Editing a minibinder against a Flavobacteriales N-acetyltransferase

Target, an N-acetyltransferase from Flavobacteriales: MEFVKTDDGKRGSVQLMDGTTEAGAMNYTWAGSDKIIIDHTHVNENYKGQGIGKQILENIIAWLRADNIKVMPLCPFAKAQFDKNADFRDVLM

Starting minibinder: SEEELDEILKGMSKEEMLKYFEKQIDKYAPDEDKKMLKSLKKDLKSWDKDDARNLIVIILEIIIKQGQQ

Structure prediction before any mutation:
Amino acid sequence: MEFVKTDDGKRGSVQLMDGTTEAGAMNYTWAGSDKIIIDHTHVNENYKGQGIGKQILENIIAWLRADNIKVMPLCPFAKAQFDKNADFRDVLM
Amino acid sequence: SEEELDEILKGMSKEEMLKYFEKQIDKYAPDEDKKMLKSLKKDLKSWDKDDARNLIVIILEIIIKQGQQ
Repeated sequence: MEFVKTDDGKRGSVQLMDGTTEAGAMNYTWAGSDKIIIDHTHVNENYKGQGIGKQILENIIAWLRADNIKVMPLCPFAKAQFDKNADFRDVLM
Repeated sequence: SEEELDEILKGMSKEEMLKYFEKQIDKYAPDEDKKMLKSLKKDLKSWDKDDARNLIVIILEIIIKQGQQ
């Protein structure tokens, strides 16, 4: 599977693609040059139970660390992941 | 919807919009999010009005939808 990132300077999305099928996506919004808000998460029904959402979030966190960007998780899935995983919390706003 | 919120906020001054934003945070946002969301209001004071409105619309749609549950 491959990660596909799209970003227009205001909003962005990171998708996990299984060939031409979207396994899931996480959407974010820029809240300044060094901050994003995660505003939506979805996982394809056929891919549930495979850790798709967590994998996408891990990909985002790696990018945030590399570029010194902080995140506010507004969507319930992302909030829960930061609650479960203390090692993700260094990127929290 | 984002379209409805944009129309409402478009008619406000920047000061009115930032006050409206804070009121909606108080009313709808989860308690754990309120402090950080209010800190964005401070940052938004220096932004262009249209850019500030666009971000506020996105945030409000999320927190209002969550708070109506």

All structures and binding outcomes here are predictions drawn from modeled interfaces, not measurements.

Round 1 makes the edits E2Y/I58H/I59A/I62F in the binder, and computed binding goes down sharply. Y2 loses the glutamate's salt bridge to target R11, and A59 gives up the isoleucine's packing against target I37. The binder shifts: H58 leaves target R11 and T29 to hydrogen-bond with the backbone of D39 and L74, while F62 lies along the target from L74 to K79. These new contacts apparently cannot replace the original fit, and the starting design remains the current lead.

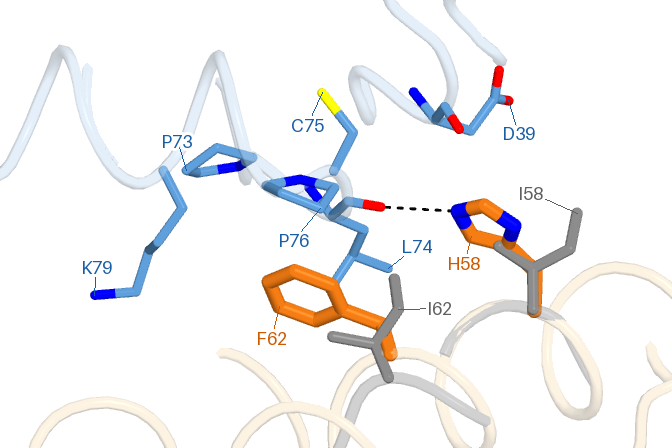
I62F and I58H near target D39, L74, P76 and K79, with the old binder laid onto the new pose, old side chains in gray, new ones in orange and target residues in blue. In every panel, a dashed line is a polar contact in that particular model; the description keeps to bonds found in a majority of the models.

Round 2 tries D51F, in the binder's fourth helix, and predicted affinity decreases. The aspartate sits at the edge of target K10, whereas the phenylalanine only grazes target G32. Binder L37 and L40 gain packing, but D33 loses its contact with target M72. Trading a charge near a lysine for a ring with little to rest on is a plausible cause.

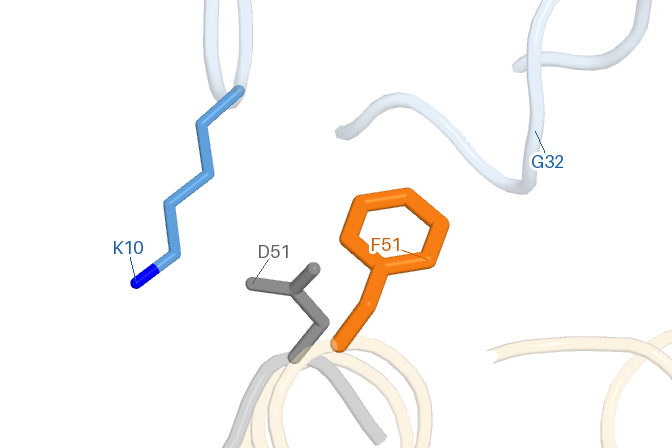
D51F with target K10 and G32.

In round 3, M36V/L40A/L55H/I59L falls far behind in the prediction. No reliable bound arrangement emerges, so the new contacts are unknown. In the current lead, M36 rests against target M72 and M93, L55 against A31, and I59 against I37, with L40 in light contact nearby. Reshaping so much of this nonpolar surface at once may remove what seats the binder.

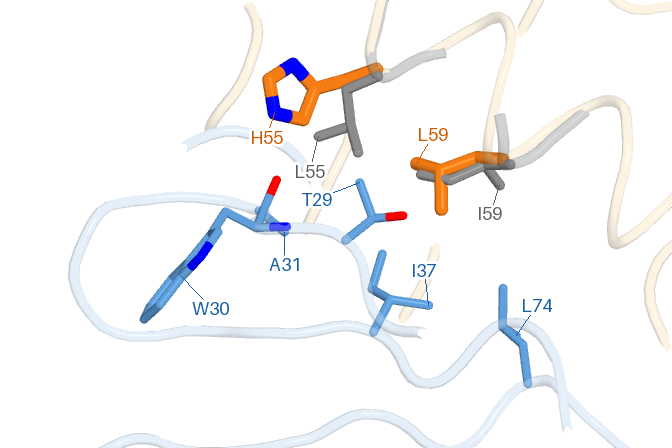
L55H and I59L near target T29, A31, I37 and L74, with the variant laid onto the earlier design's pose.

P30Q/L37Y/I62F, in round 4, also underperforms badly in silico, and its placement on the target is uncertain. Binder P30 only skims target K79, but L37 contacts target M72 and I62 contacts D39 and L74. Aromatic rings may be too bulky for those two sites, though the edits cannot be judged separately.

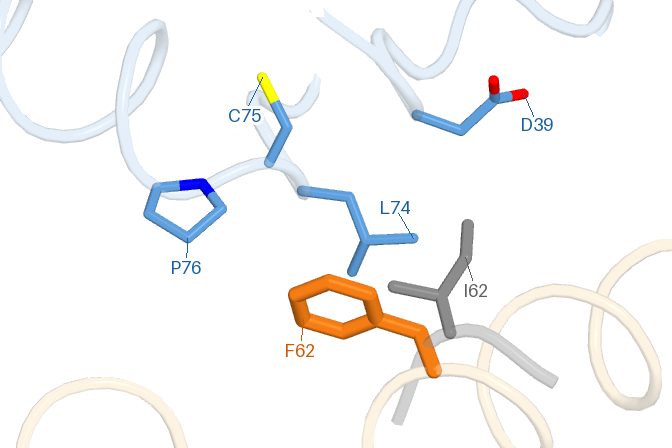
I62F with target D39, L74, C75 and P76.

Round 5 brings D43E/I62T, and computed binding goes up. E43, in the third helix, keeps the salt bridge to target K35 with a longer side chain. The smaller T62 stays against target L74 but eases away from D39. Elsewhere, binder L55 gains contact with target T29, I58 with D39, and Q66 with P76, suggesting that the fourth helix settles more closely. Both edits enter the current lead.

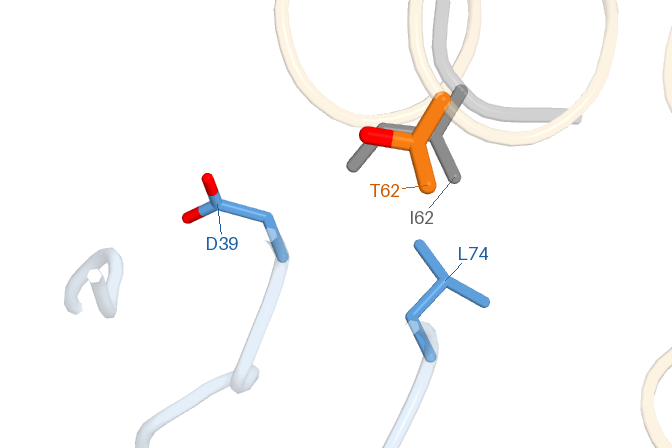
I62T with target D39 and L74.

With L37W/L55M in round 6, predicted affinity decreases steeply, and the model finds no dependable way to dock the binder. The two leucines had rested on target M72 and on T29 and A31, respectively. A large tryptophan or a flexible methionine may fit these strand surfaces poorly.

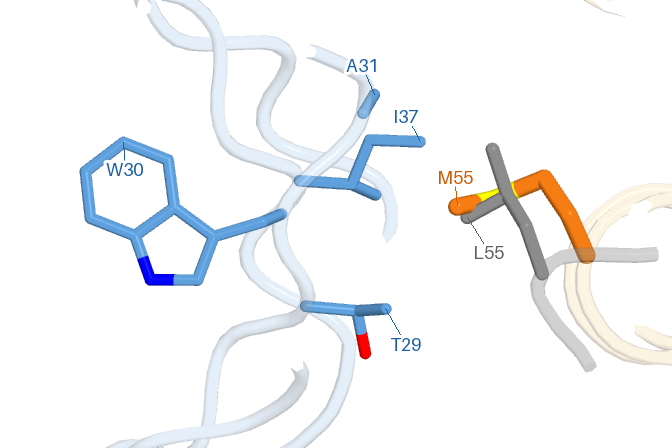
L55M with target T29, W30, A31 and I37.

Round 7 tests L55S alone, which is predicted to destabilize the complex severely. Serine hydrogen-bonds to the backbone of target W30 but gives up the leucine's packing on T29 and A31. Binder E43 gains contact with target G32, while Q66 loses P76. The likely lesson is that a hydrogen bond, which competes with water, is a poor substitute for well-fitted nonpolar surface here.

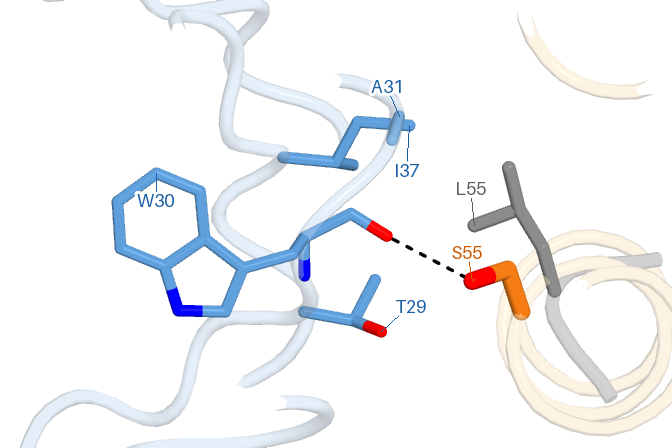
L55S with target T29, W30, A31 and I37.

Round 8 pairs E32N/I58Y and comes out far behind in the prediction. N32 loses the salt bridge to target K79. Y58 retains the isoleucine's contacts with target R11, T29 and D39 and adds hydrogen bonds to T29 and D39. However, the salt bridges from binder E2 to target R11 and from binder D51 to target K10 disappear, as does L55's contact with T29. The large ring may make its own contacts at its neighbors' expense.

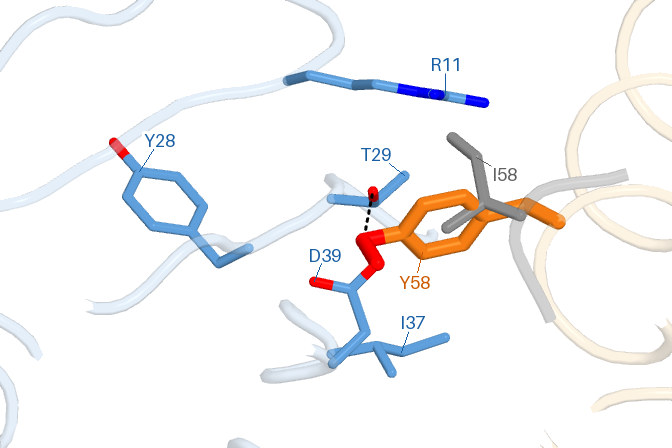
I58Y with target R11, T29, I37 and D39.

For P30K/I63E in round 9, computed binding goes down. Loop position 30 stays at the fringe of target K79, now with a like charge, and E63 largely loses the isoleucine's contact with target L74. A carboxylate is a poor partner for leucine, so either edit could contribute.

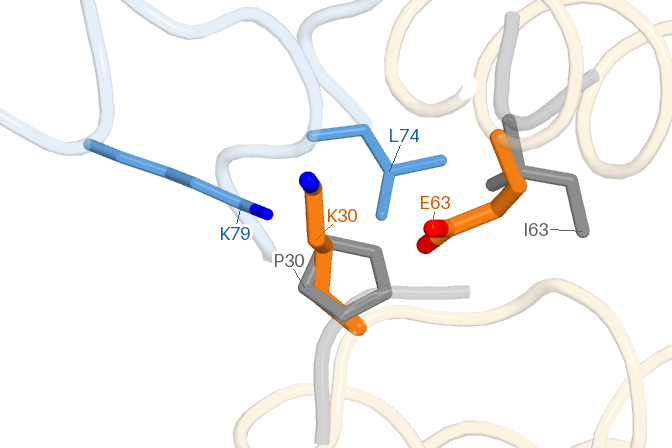
I63E and P30K with target L74 and K79.

Round 10 trims one side chain with I58V, and the variant outperforms the current lead in silico. Valine keeps the contacts with target T29 and D39, while that with R11 drops away in this model. The contacts alone do not explain the gain, though a shorter branched residue may sit more comfortably against the target's strands. V58 is carried forward.

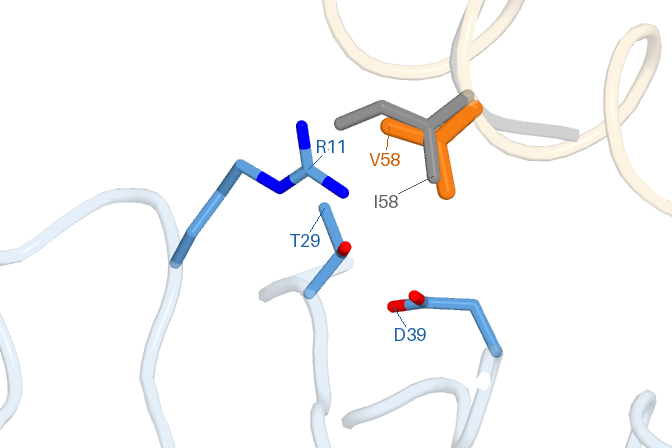
I58V with target R11, T29 and D39.

In round 11, E2D/V58I/I63V sends computed binding far down. The shorter D2 loses the salt bridge to target R11, and V63 hardly reaches target L74. I58 touches R11 again, but this reverses the previous gain. Binder L37 picks up target L74 while W47 loses G32. Reach seems to matter at positions 2 and 63, although neither edit is isolated.

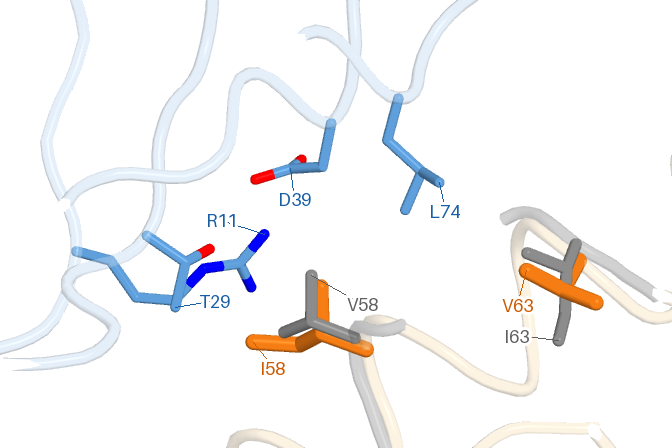
V58I and I63V with target R11, T29, D39 and L74.

Round 12 combines P30A/D31P/N54F/Q66N, and predicted affinity increases. Where N54 only brushed target K10, F54 lies against K10 and R11, whose long carbon chains can support an aromatic ring. N66 preserves the glutamine's hydrogen bond to the target L74 backbone and its contact with P76. A30 remains peripheral, P31 makes no lasting target contact, and binder E32 now packs against target K79. F54 is the most visible change, but the credit belongs to the set, which joins the current lead.

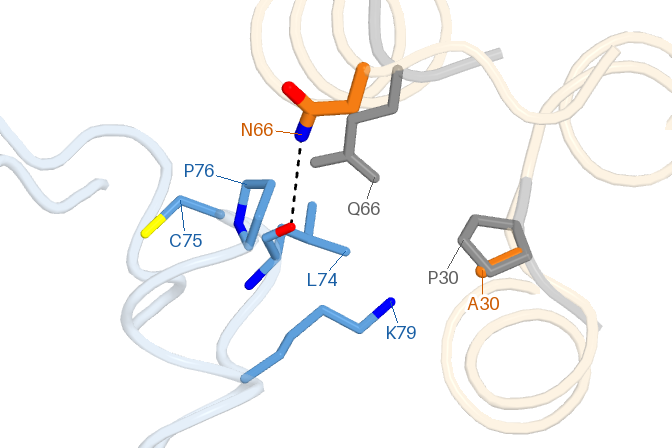
Q66N and P30A with target L74, P76 and K79.

E32R/L40T/E43Q/D51N, in round 13, is predicted to destabilize the complex. R32 forms a salt bridge with target D83 but puts a positive charge beside K79. Q43 keeps only a hydrogen bond to target K35, N51 loses the salt bridge to K10, and T40 retains little of the leucine's light contact. Removing the acidic partners of these target lysines together probably accounts for some of the loss.

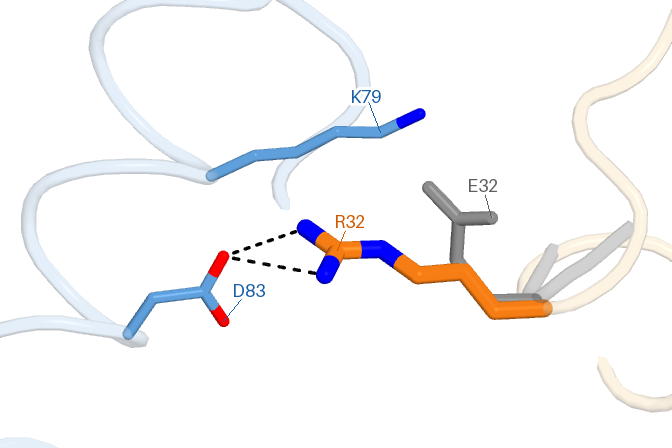
E32R with target K79 and D83.

Round 14 tries L40F/F54N/T62R, which underperforms in silico. F40 makes fuller contact with target A31, I37 and M93, and R62 hydrogen-bonds to the backbone of target D39. Against that, N54 surrenders the ring's packing on target K10 and R11, and binder E32, V58 and I59 each lose packing. The result is consistent with a useful F54, though the larger residues at 40 and 62 could also disturb the fit.

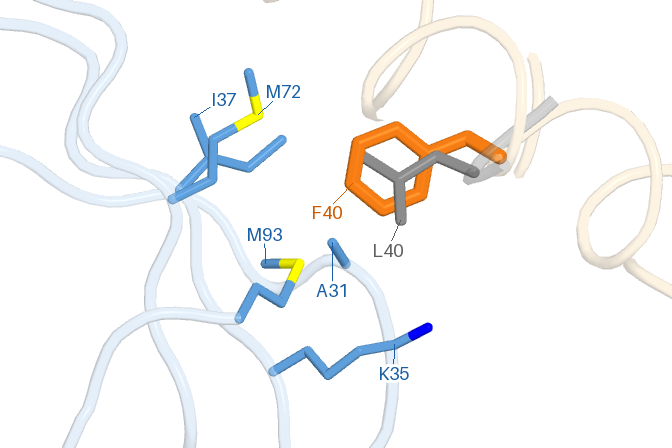
L40F with target A31, I37, M72 and M93.

In round 15, I56A/K65H/G67A comes out ahead in the prediction. None of these fourth-helix positions holds a steady target contact before or after, so contacts do not explain the gain. Alanine favors helices more than glycine or isoleucine does, which might help. All three edits pass into the current lead.

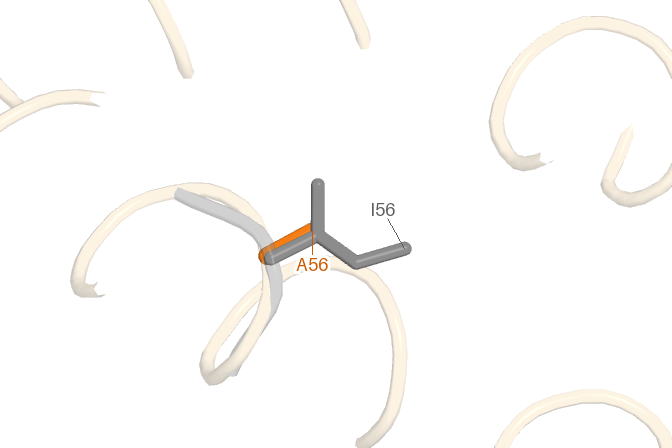
I56A, with no target residue close enough to be drawn.

Predicted affinity decreases greatly with A30L/D33E/L55M/I59V in round 16. L30 gains contact with target K79, but E33 moves to target L74, abandoning the aspartate's salt bridge to K79 and its contact with M72. M55 still touches target A31, while V59 keeps L74 and loses I37. Although these edits look conservative, side-chain length may be critical at 33 and 59.

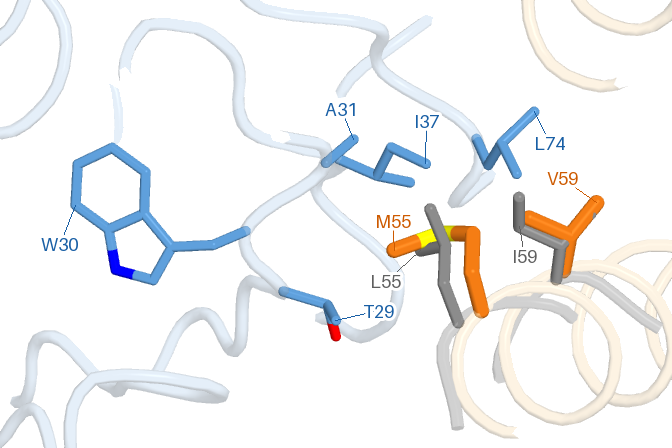
L55M and I59V with target T29, A31, I37 and L74.

Round 17 makes the single edit E32S, and computed binding is essentially unchanged. A hydrogen bond to target K79 replaces the glutamate's salt bridge and packing. That salt bridge therefore seems dispensable, perhaps because binder D33 also pairs with K79. This hints that I58Y was the costlier edit in round 8, though asparagine need not behave like serine. The current lead keeps E32.

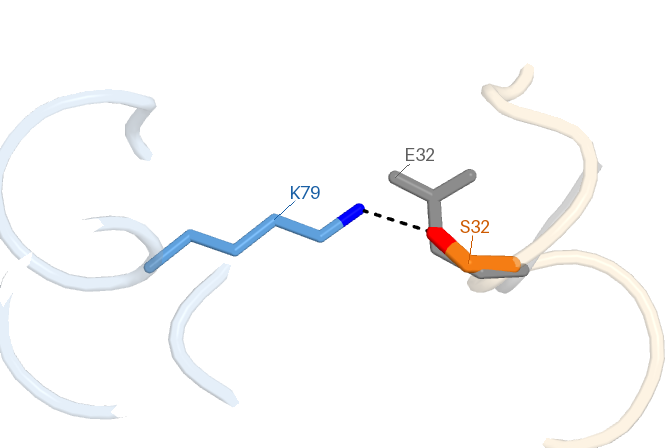
E32S with target K79.

Round 18 introduces W47N/F54E/L55I/V58D, which is predicted to destabilize the complex strongly. E54 and D58 form salt bridges with target K10 and R11, respectively, and I55 still contacts target A31. But N47 loses the loop tryptophan's hold on target A31 and G32, binder I59 loses L74, and N66 loses P76. The new charge pairs apparently do not repay the lost packing.

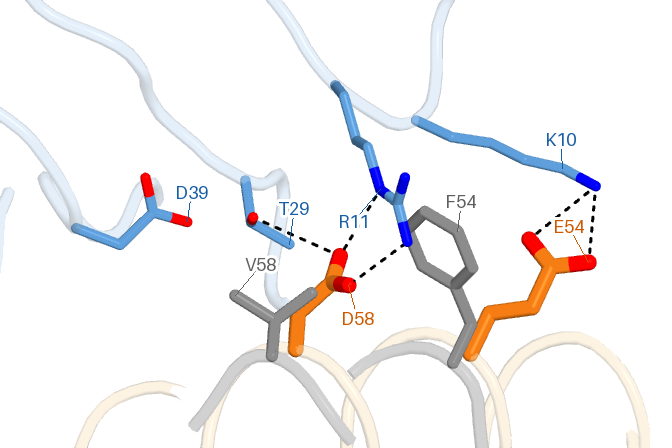
V58D and F54E with target K10, R11, T29 and D39.

The best design overall is the one from round 15, which comes out far ahead of the start in the prediction and has a confidently modeled interface. It carries P30A/D31P/D43E/N54F/I56A/I58V/I62T/K65H/Q66N/G67A.

Final minibinder: SEEELDEILKGMSKEEMLKYFEKQIDKYAAPEDKKMLKSLKKELKSWDKDDARFLAVVILETIIHNAQQ

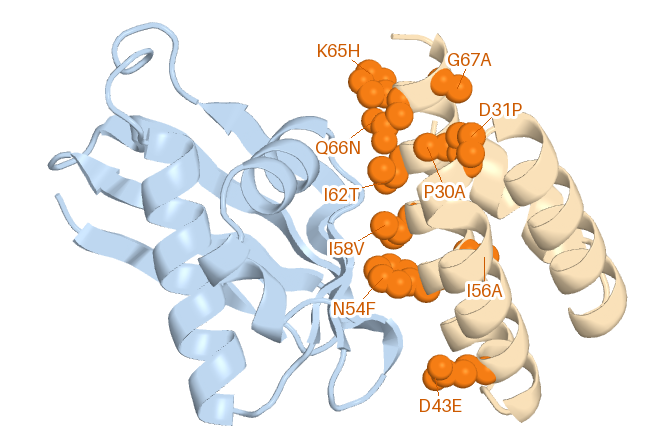
The whole final complex, with the target in pale blue, the binder in pale orange and side chains that differ from the start as orange spheres.

The predictions favor a closely fitted, largely nonpolar core on this target. Binder M36 and L37 cover target M72, W47 and L55 cover A31, and I59 and I63 meet the patch formed by I37 and L74. Position 55 does best as leucine, and 58 as a compact valine against target T29 and D39. With support only from combined edits, the models also favor a small threonine at 62, an aromatic ring at 54 against target K10 and R11, and an amide at 66 for the L74 backbone.

Around that core, they favor acidic binder residues facing basic target ones: E2 with R11, D33 with K79, E43 with K35, and D51 with K10, while position 32 tolerates serine. The changes to avoid, judging mostly from combined edits, are bulky rings at 37, 58 and 62, shorter side chains at 2, 59 and 63, positive charge beside target K79, and giving up the packing of W47 or L55 for polar side chains.